# Designing an antibody Fv against FabG

How do you grip a surface made largely of long, flexible, polar side chains? That is the problem at this site on FabG, the 3-oxoacyl-[acyl-carrier-protein] reductase of Enterobacteriaceae. A helix and its following loop present glutamates, glutamines and arginines among a few leucines, and burying polar groups costs hydration that the binder has to repay.

Target sequence: MTQRIALVTGGSRGLGKNAALKLAAKGTDIILTYHSNRQAALEVVAEIEQKGVKAAALALNVADTSSFESFALEVETLLQQRWQRGTFDYLLNNAGIVSTSPLHRPAKRSLTS

Starting Fv: VH: EVKLLESGPGLVQPSQTLSLTCTVSGFSLTKYFVSWVRQPPGKGLEWIAAILIRGTTLYNSALKSRLSINRDTSKSQVFLKMNSLQTEDTAIYFCTRITFAEYDSYWGPGTMVTVSS VL: DIQMTQSPPSLSASLGDKVTITCQASQDIEKFLAWYQQKPGKAPRQLIRYMNKLALGTPSRFSGSGSGRDFSFSISNVASEDIASYYCLQVFRLMTFGAGTKLEIK

Co-folded model of the target and the binder:
């Protein structure tokens, strides 16, 4: 009954994109991150939405750990506004964020790449 | 039935601290977040603060240094404090439930706060 | 914070007209835009959410369009009950209202 939501870091290309599409095909809603190519990320969001689930894209530079608290706030706000939720269920850490990040505390165990 | 009701002091002096209470009914603060919005007389709407369902606080950047938002979920109340009041803080203060996950927004009737010597 | 530039600040219409109000965001907000109506002395009322979804009880003569940074709100067949101020609201990052548009009927 409860809709599953996954956060996929580095989800606009490569392995992250493929994982996001596979999760979406199984009925999982997707928040994906991209570093600099917003257009590529929005194309993946559209492709995910074609599978009948919700998706959104947020910018994140995984090398800039000083931005992680702000990014975590952006994720929480997006979850609240789009999903009426406080947390996501799965973290697919494809881009390799560090384990002390606020992003490593989802409602469910994280998924690693 | 969803309702929100603001209460506050009405008249305050410059440099004092504003304390407002929003009492909600018909929903839980653990499922829906609440925002504060103000409107100076004859002017537009300004969002000032919110408290999310996990208790995370958000503030308008221009006002952040003077604001504090808290809640008591067991009493269905949200509290707003604003320090160092000035005459330009004179406004109607609304508490609201705004969400993109729901079809409707809900607003209290607002409470007038006048900052004057 | 994201700035919202709303225009015009006021406009005057005859009954039955179509009017259009615009908002421009300082950065891409996707479709995270709502439109509100406020009648004098009343709390605001949501008319449109998520760029073009009608809120509960919104007449179909109200519509929204746009995406990214540029958004429009239209009232077709303007009626006397539409005398109000109208505001856009972005909710992509924090929340920001546009400055508002006052609609008057000739």

All structures and outcomes here are computed, and none is measured. HC and LC mark the antibody's heavy and light chains, each numbered sequentially, and residues without a chain label belong to the target. Each round mutates the template, meaning the best design so far.

## Round 1

We begin with HC F33→S/R54→Y and LC D28→G. HC F33 packs on Q80, HC R54 lies against G86 and T87 and hydrogen-bonds to the G86 backbone, and LC D28 forms a salt bridge with R38.

If we introduce these mutations, the prediction is much looser binding, so the template stays. No reliable pose emerges. Disturbing three contacts at once may be too much, though we cannot tell which matters most.

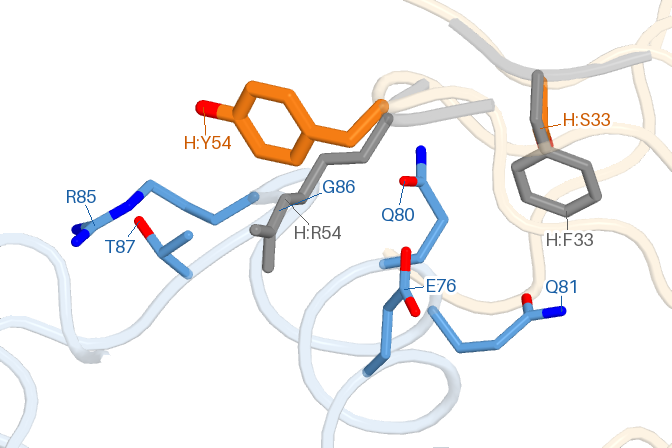
HC R54→Y and HC F33→S, overlaid on the earlier pose near Q80, G86 and T87, with old side chains gray, new ones orange and target residues blue. In every panel, a dashed line is a polar contact in that particular model; the discussion ignores those that don't recur across predictions.

## Round 2

Next come HC T99→N and LC V91→G/R93→L. HC T99 has no steady target contact, LC V91 rests on Q81, and LC R93 pairs with E74.

With these in place, the binder is predicted to outperform the template and replaces it. The new residues only graze the target: HC N99 at Q80 and Q81, LC G91 at T77 and Q81, and LC L93 at E74. HC A101 gains packing on R82. Perhaps the loops settle better against the helix, outweighing the lost salt bridge.

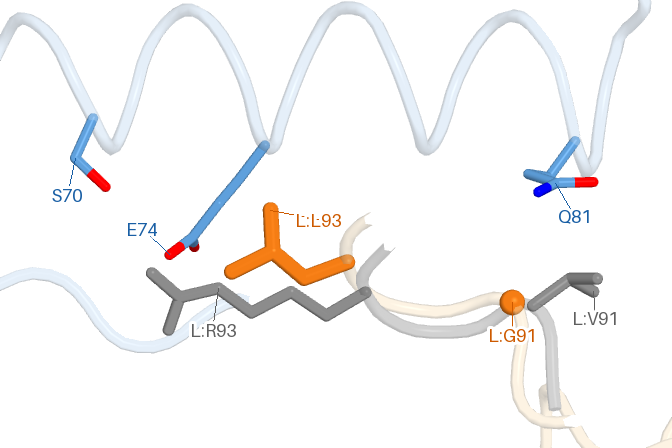
LC R93→L and LC V91→G beside S70, E74 and Q81.

## Round 3

HC I53→F changes a CDR-H2 residue that packs on Q80, R85 and G86 and makes a backbone hydrogen bond to Q80.

Once it is introduced, the modelled interaction weakens, and we keep isoleucine. The ring retains those contacts and adds Q84, while the HC K31 backbone picks up a hydrogen bond to Q84. The contacts don't explain the decline, though a flat ring may fit less comfortably.

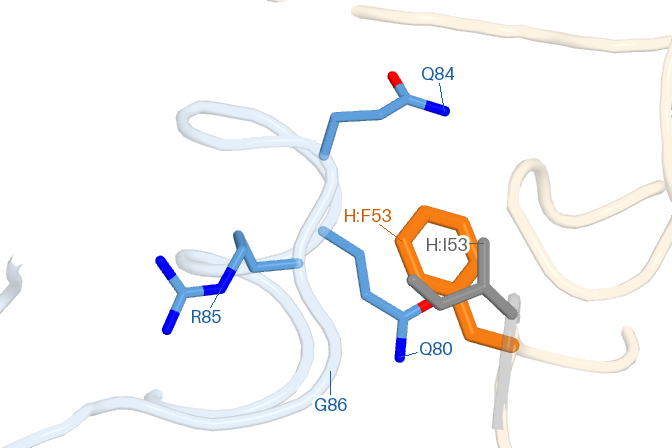
HC I53→F among Q80, Q84, R85 and G86.

## Round 4

HC I53→E puts a carboxylate where isoleucine meets Q80, R85 and G86.

In its presence, predicted binding appears greatly diminished, and the mutation is dropped. The model cannot place the binder with confidence. R85 might look like a salt-bridge partner, but the cost of burying a charge probably dominates.

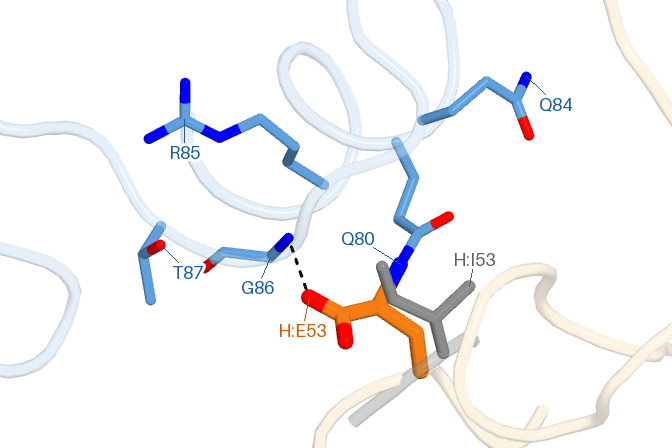
HC I53→E with Q80, Q84, R85, G86 and T87.

## Round 5

This round combines HC T56→I/N99→R and LC Y50→V. HC T56 packs on and hydrogen-bonds to E76, LC Y50 does the same with R82, and HC N99 brushes Q80 and Q81.

Set against the template, the variant is predicted to be far worse and is discarded. It has no dependable pose. Losing two hydrogen-bonding hydroxyls could be responsible, as could crowding by the arginine.

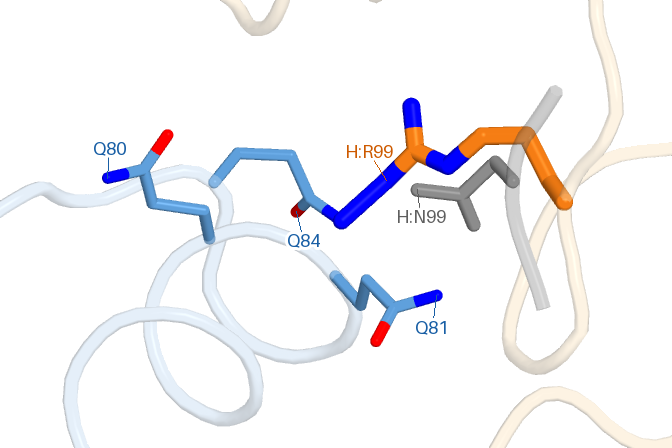
HC N99→R near Q80, Q81 and Q84.

## Round 6

HC Y32→L/L58→W/F100→S alters residues that pack on Q84, L73 and Q81, respectively.

This variant's predicted binding falls below the template's, so we leave it behind. Its pose is uncertain. Removing two aromatic rings while enlarging a third side chain plausibly spoils the fit, but the effects cannot be separated.

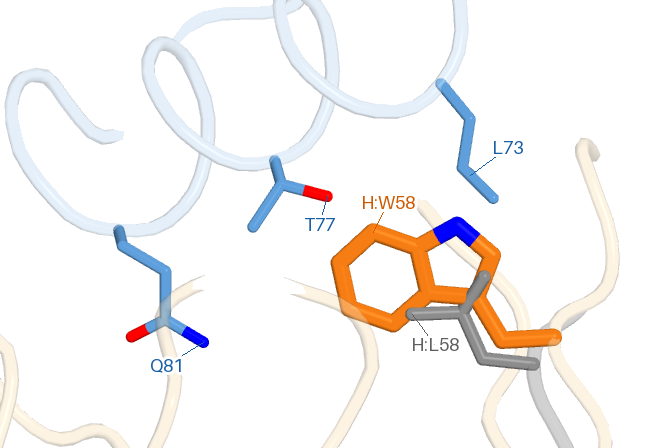
HC L58→W near L73, T77 and Q81.

## Round 7

HC I53→Q offers a neutral amide in place of the hydrocarbon touching Q80, R85 and G86.

If we introduce it, we can expect much looser binding, and the template stands. No convincing pose is found. Since glutamine fares as poorly as glutamate, charge alone is unlikely to be the problem. Polarity or the loss of branching may matter too.

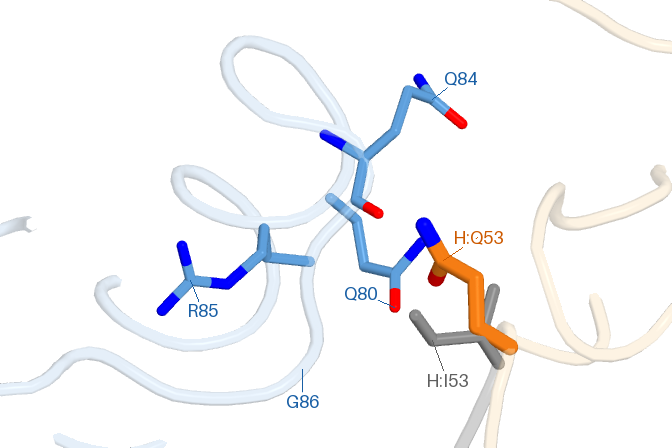
HC I53→Q overlaid on the earlier pose beside Q80, Q84, R85 and G86.

## Round 8

HC I53→Y brings a phenol to the same contact with Q80, R85 and G86.

With tyrosine in place, the binder is predicted to underperform the template badly, so isoleucine stays. The model settles on no clear pose. Phenylalanine kept one, which suggests that the extra hydroxyl adds unwelcome length or polarity.

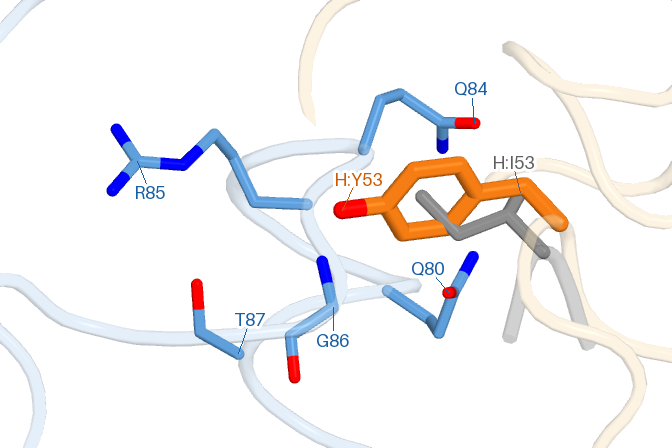
HC I53→Y overlaid on the earlier pose near Q80, R85, G86 and T87.

## Round 9

LC F92→N replaces a CDR-L3 ring that packs on the target's L58.

Once it is introduced, the predicted interaction is about unchanged, and the template is retained. LC N92 just grazes T77, and LC L93 gains packing on L73. HC T56 loses its packing on E76, as does LC F32 on Q81. The ring seems dispensable, perhaps because neighbouring contacts compensate.

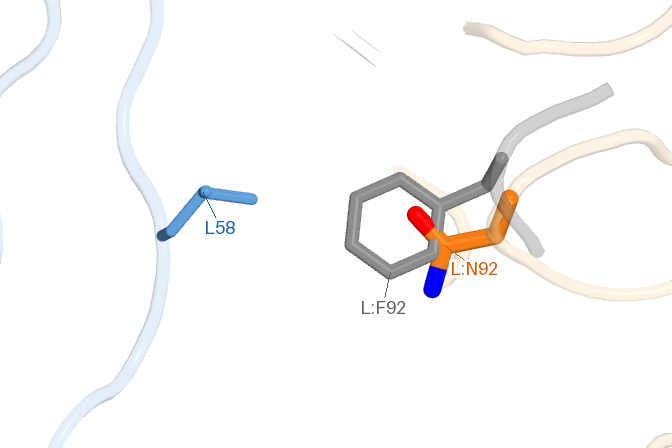
LC F92→N beside the target's L58.

## Round 10

HC T56→M swaps the threonine that packs on and hydrogen-bonds to E76 for a longer thioether.

In its presence, computed binding appears sharply diminished, and we keep threonine. There is no trustworthy pose. Methionine cannot donate a side-chain hydrogen bond to the carboxylate and needs more room, and either could explain the result.

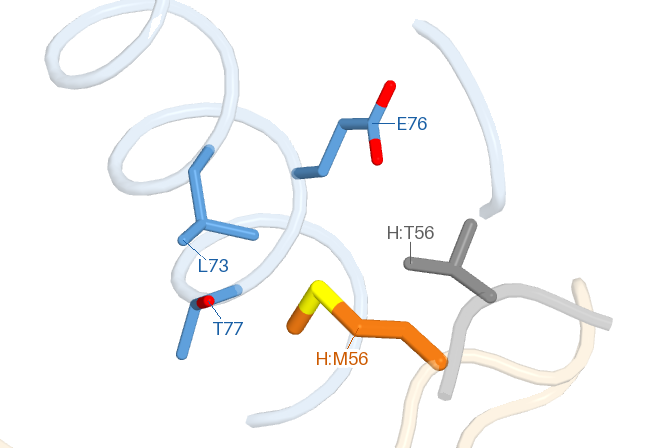
HC T56→M near L73, E76 and T77.

## Round 11

HC I53→H comes with LC F92→M. The isoleucine contacts Q80, R85 and G86, and the phenylalanine contacts L58.

Compared with the template, the pair is predicted to be far worse and is set aside. Its placement is unresolved. Histidine is the likelier cause, since HC position 53 has resisted other polar and aromatic residues, while LC position 92 tolerates asparagine.

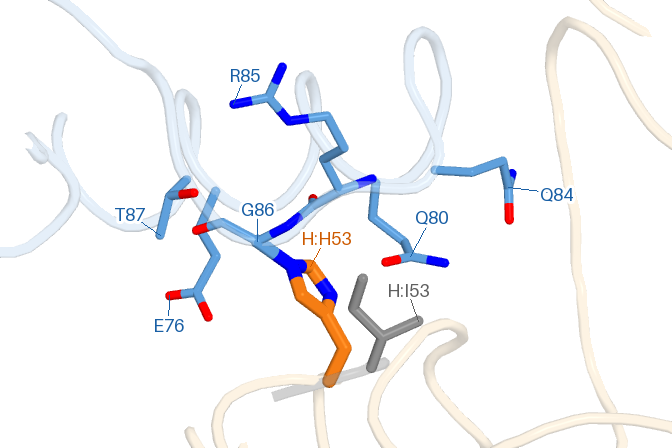
HC I53→H near E76, Q80, R85 and G86.

## Round 12

HC Y103→V and LC Y50→T remove two tyrosines. The first packs on Q84, and the second packs on and hydrogen-bonds to R82.

This variant's predicted binding parallels the template's, which we keep. Neither new residue holds a steady contact, and packing is lost from HC F33 and HC F100 to Q81 and from LC F32 to L78. However, HC F100 gains a backbone-to-backbone hydrogen bond with Q81, while HC A101 and HC E102 reach Q84. CDR-H3 apparently makes up the difference.

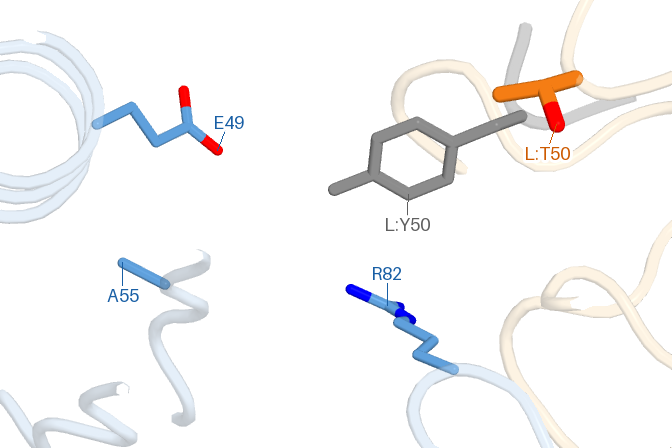
LC Y50→T near E49, A55 and R82.

## Round 13

Here we have HC T56→S and LC D28→S. The threonine packs on and hydrogen-bonds to E76, while the aspartate packs on R38 and forms a salt bridge with it.

If we introduce both, the model predicts much tighter binding, making this the new template. HC S56 keeps the hydrogen bond without the packing, and LC S28 still touches R38. Elsewhere, HC N99 hydrogen-bonds to Q84, LC E30 packs on L42, and LC K31 forms a salt bridge with E49. The smaller residues may let the loops reseat, although neither can take the credit alone.

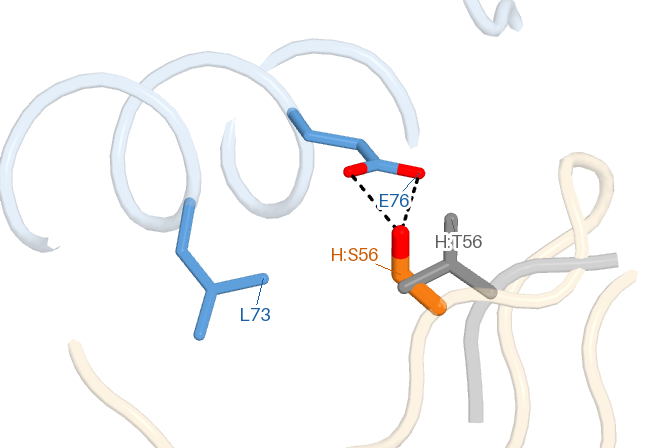
HC T56→S beside L73 and E76.

## Round 14

LC E30→Q neutralizes a residue that now packs on L42 and A56 and hydrogen-bonds to the A57 backbone.

With glutamine in place, the binder is predicted to beat the template and takes over. LC Q30 keeps the hydrogen bond and packs on L42 and A57. An amide is probably cheaper than a carboxylate to bury against these nonpolar residues.

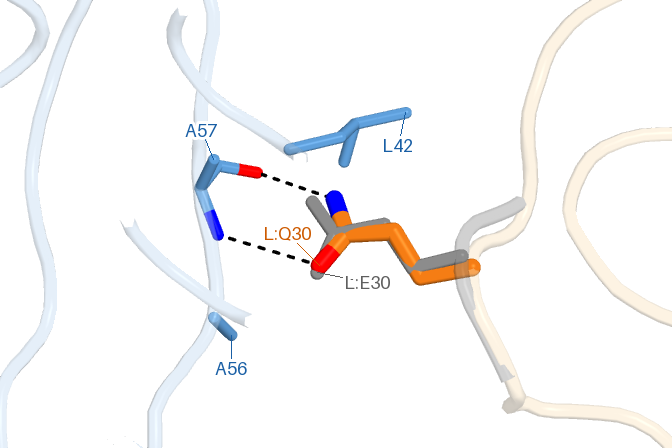
LC E30→Q with L42, A56 and A57.

## Round 15

HC Y32→D exchanges a ring that packs on Q84 for a short acid.

Once it is introduced, the modelled interaction stays about level, so the template remains. HC D32 hydrogen-bonds to Q84. HC R54 gains packing on E76, HC N99 packs on Q84, and HC F100 makes a backbone hydrogen bond to R82, while LC Y50 loses its hydrogen bond to R82. The exchanges seem to balance.

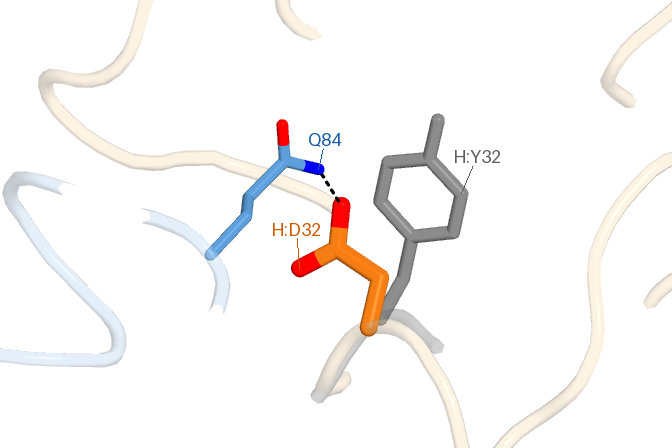
HC Y32→D beside Q84.

## Round 16

HC S56→P/N99→Q changes the serine bonded to E76 and the asparagine lightly touching Q80, Q81 and Q84.

In the presence of both, predicted binding appears heavily diminished, and neither is kept. No firm pose is obtained. Proline removes the hydroxyl and constrains the backbone, a plausible cause, but the longer amide may contribute.

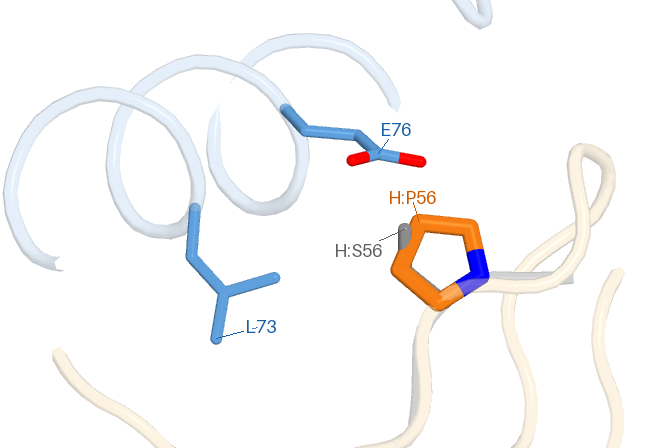
HC S56→P overlaid on the earlier pose near L73 and E76.

## Round 17

HC N99→W places an indole where asparagine skims Q80, Q81 and Q84.

Against the template, this is predicted to be far worse, so asparagine stays. The binder has no reliable placement. Light contact need not mean spare room, and tryptophan probably crowds the target or distorts CDR-H3.

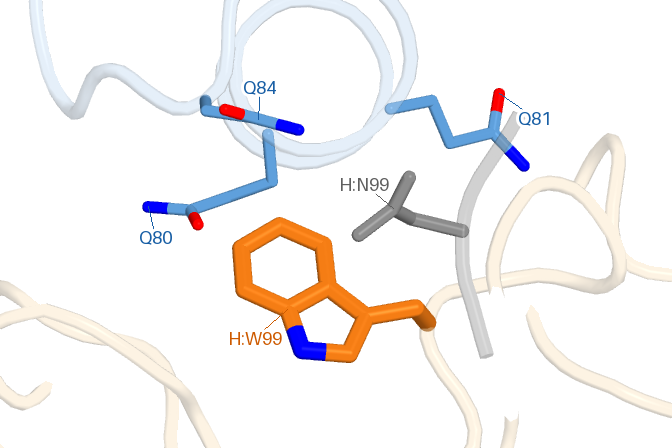
HC N99→W near Q80, Q81 and Q84.

## Round 18

HC I53→L/N99→D/F100→A alters the isoleucine on Q80, R85 and G86, the asparagine skimming the glutamines, and a phenylalanine that packs on Q81 and shares a backbone hydrogen bond with it.

This variant's predicted binding falls far short of the template's, and it is not kept. HC L53 holds Q80 and R85 but trades G86 for Q84. HC D99 and HC A100 hardly reach Q81, and both HC A100 and HC A101 lack the former backbone bonds to it. New links from HC E102 to R82 and LC Y50 to E49 apparently cannot offset the looser hold on Q81, though no single mutation can be blamed.

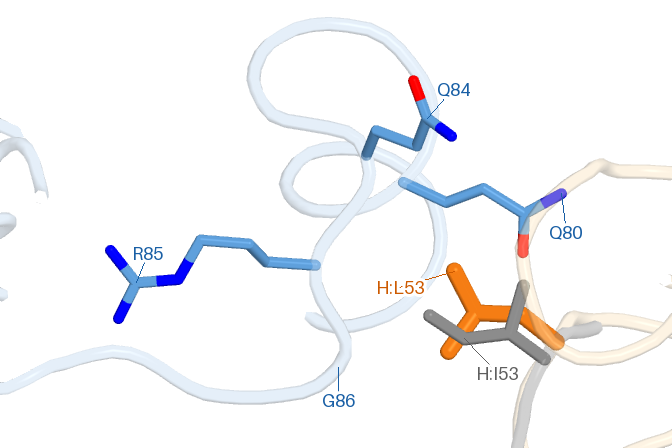
HC I53→L among Q80, Q84, R85 and G86.

## What this target wants

The best design is the round 14 template, carrying HC T56→S/T99→N and LC D28→S/E30→Q/V91→G/R93→L. It has a confidently modelled interface and is predicted to bind far better than the starting Fv.

Final Fv: VH: EVKLLESGPGLVQPSQTLSLTCTVSGFSLTKYFVSWVRQPPGKGLEWIAAILIRGSTLYNSALKSRLSINRDTSKSQVFLKMNSLQTEDTAIYFCTRINFAEYDSYWGPGTMVTVSS VL: DIQMTQSPPSLSASLGDKVTITCQASQSIQKFLAWYQQKPGKAPRQLIRYMNKLALGTPSRFSGSGSGRDFSFSISNVASEDIASYYCLQGFLLMTFGAGTKLEIK

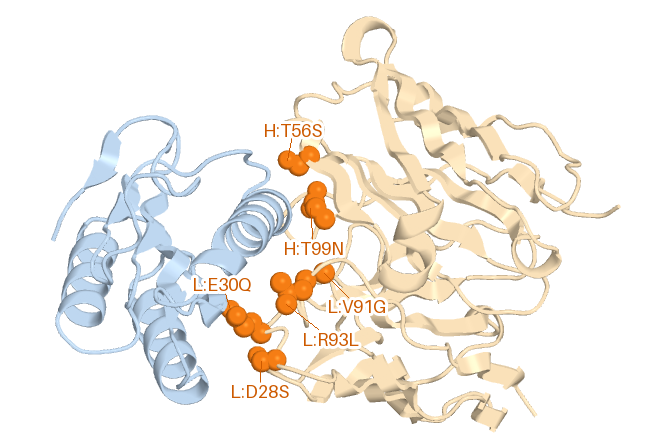
The final complex, with the target pale blue, the binder pale orange and side chains that differ from the start as orange spheres.

The predictions favor isoleucine at HC 53 against Q80, R85 and G86, a small hydroxyl at HC 56 for E76, and a neutral amide at LC 30 beside L42 and A57. Q81 is a hub, held by the backbones of HC F100, HC A101 and LC G91 and by the rings of HC F33, HC F100 and LC F32. A modest side chain such as asparagine at HC 99 appears to suit that arrangement.

There is more latitude at HC 32, HC 103, LC 50 and LC 92, where tyrosine or phenylalanine can be replaced with little predicted change. The original salt bridges to R38 and E74 also look expendable, while the final model pairs LC K31 with E49 and HC E102 with K54.

The predictions argue against polar or aromatic residues at HC 53, losing the hydroxyl at HC 56, and bulk at HC 99. Thinning the contacts around Q81 also looks risky, though that evidence comes from combined mutations.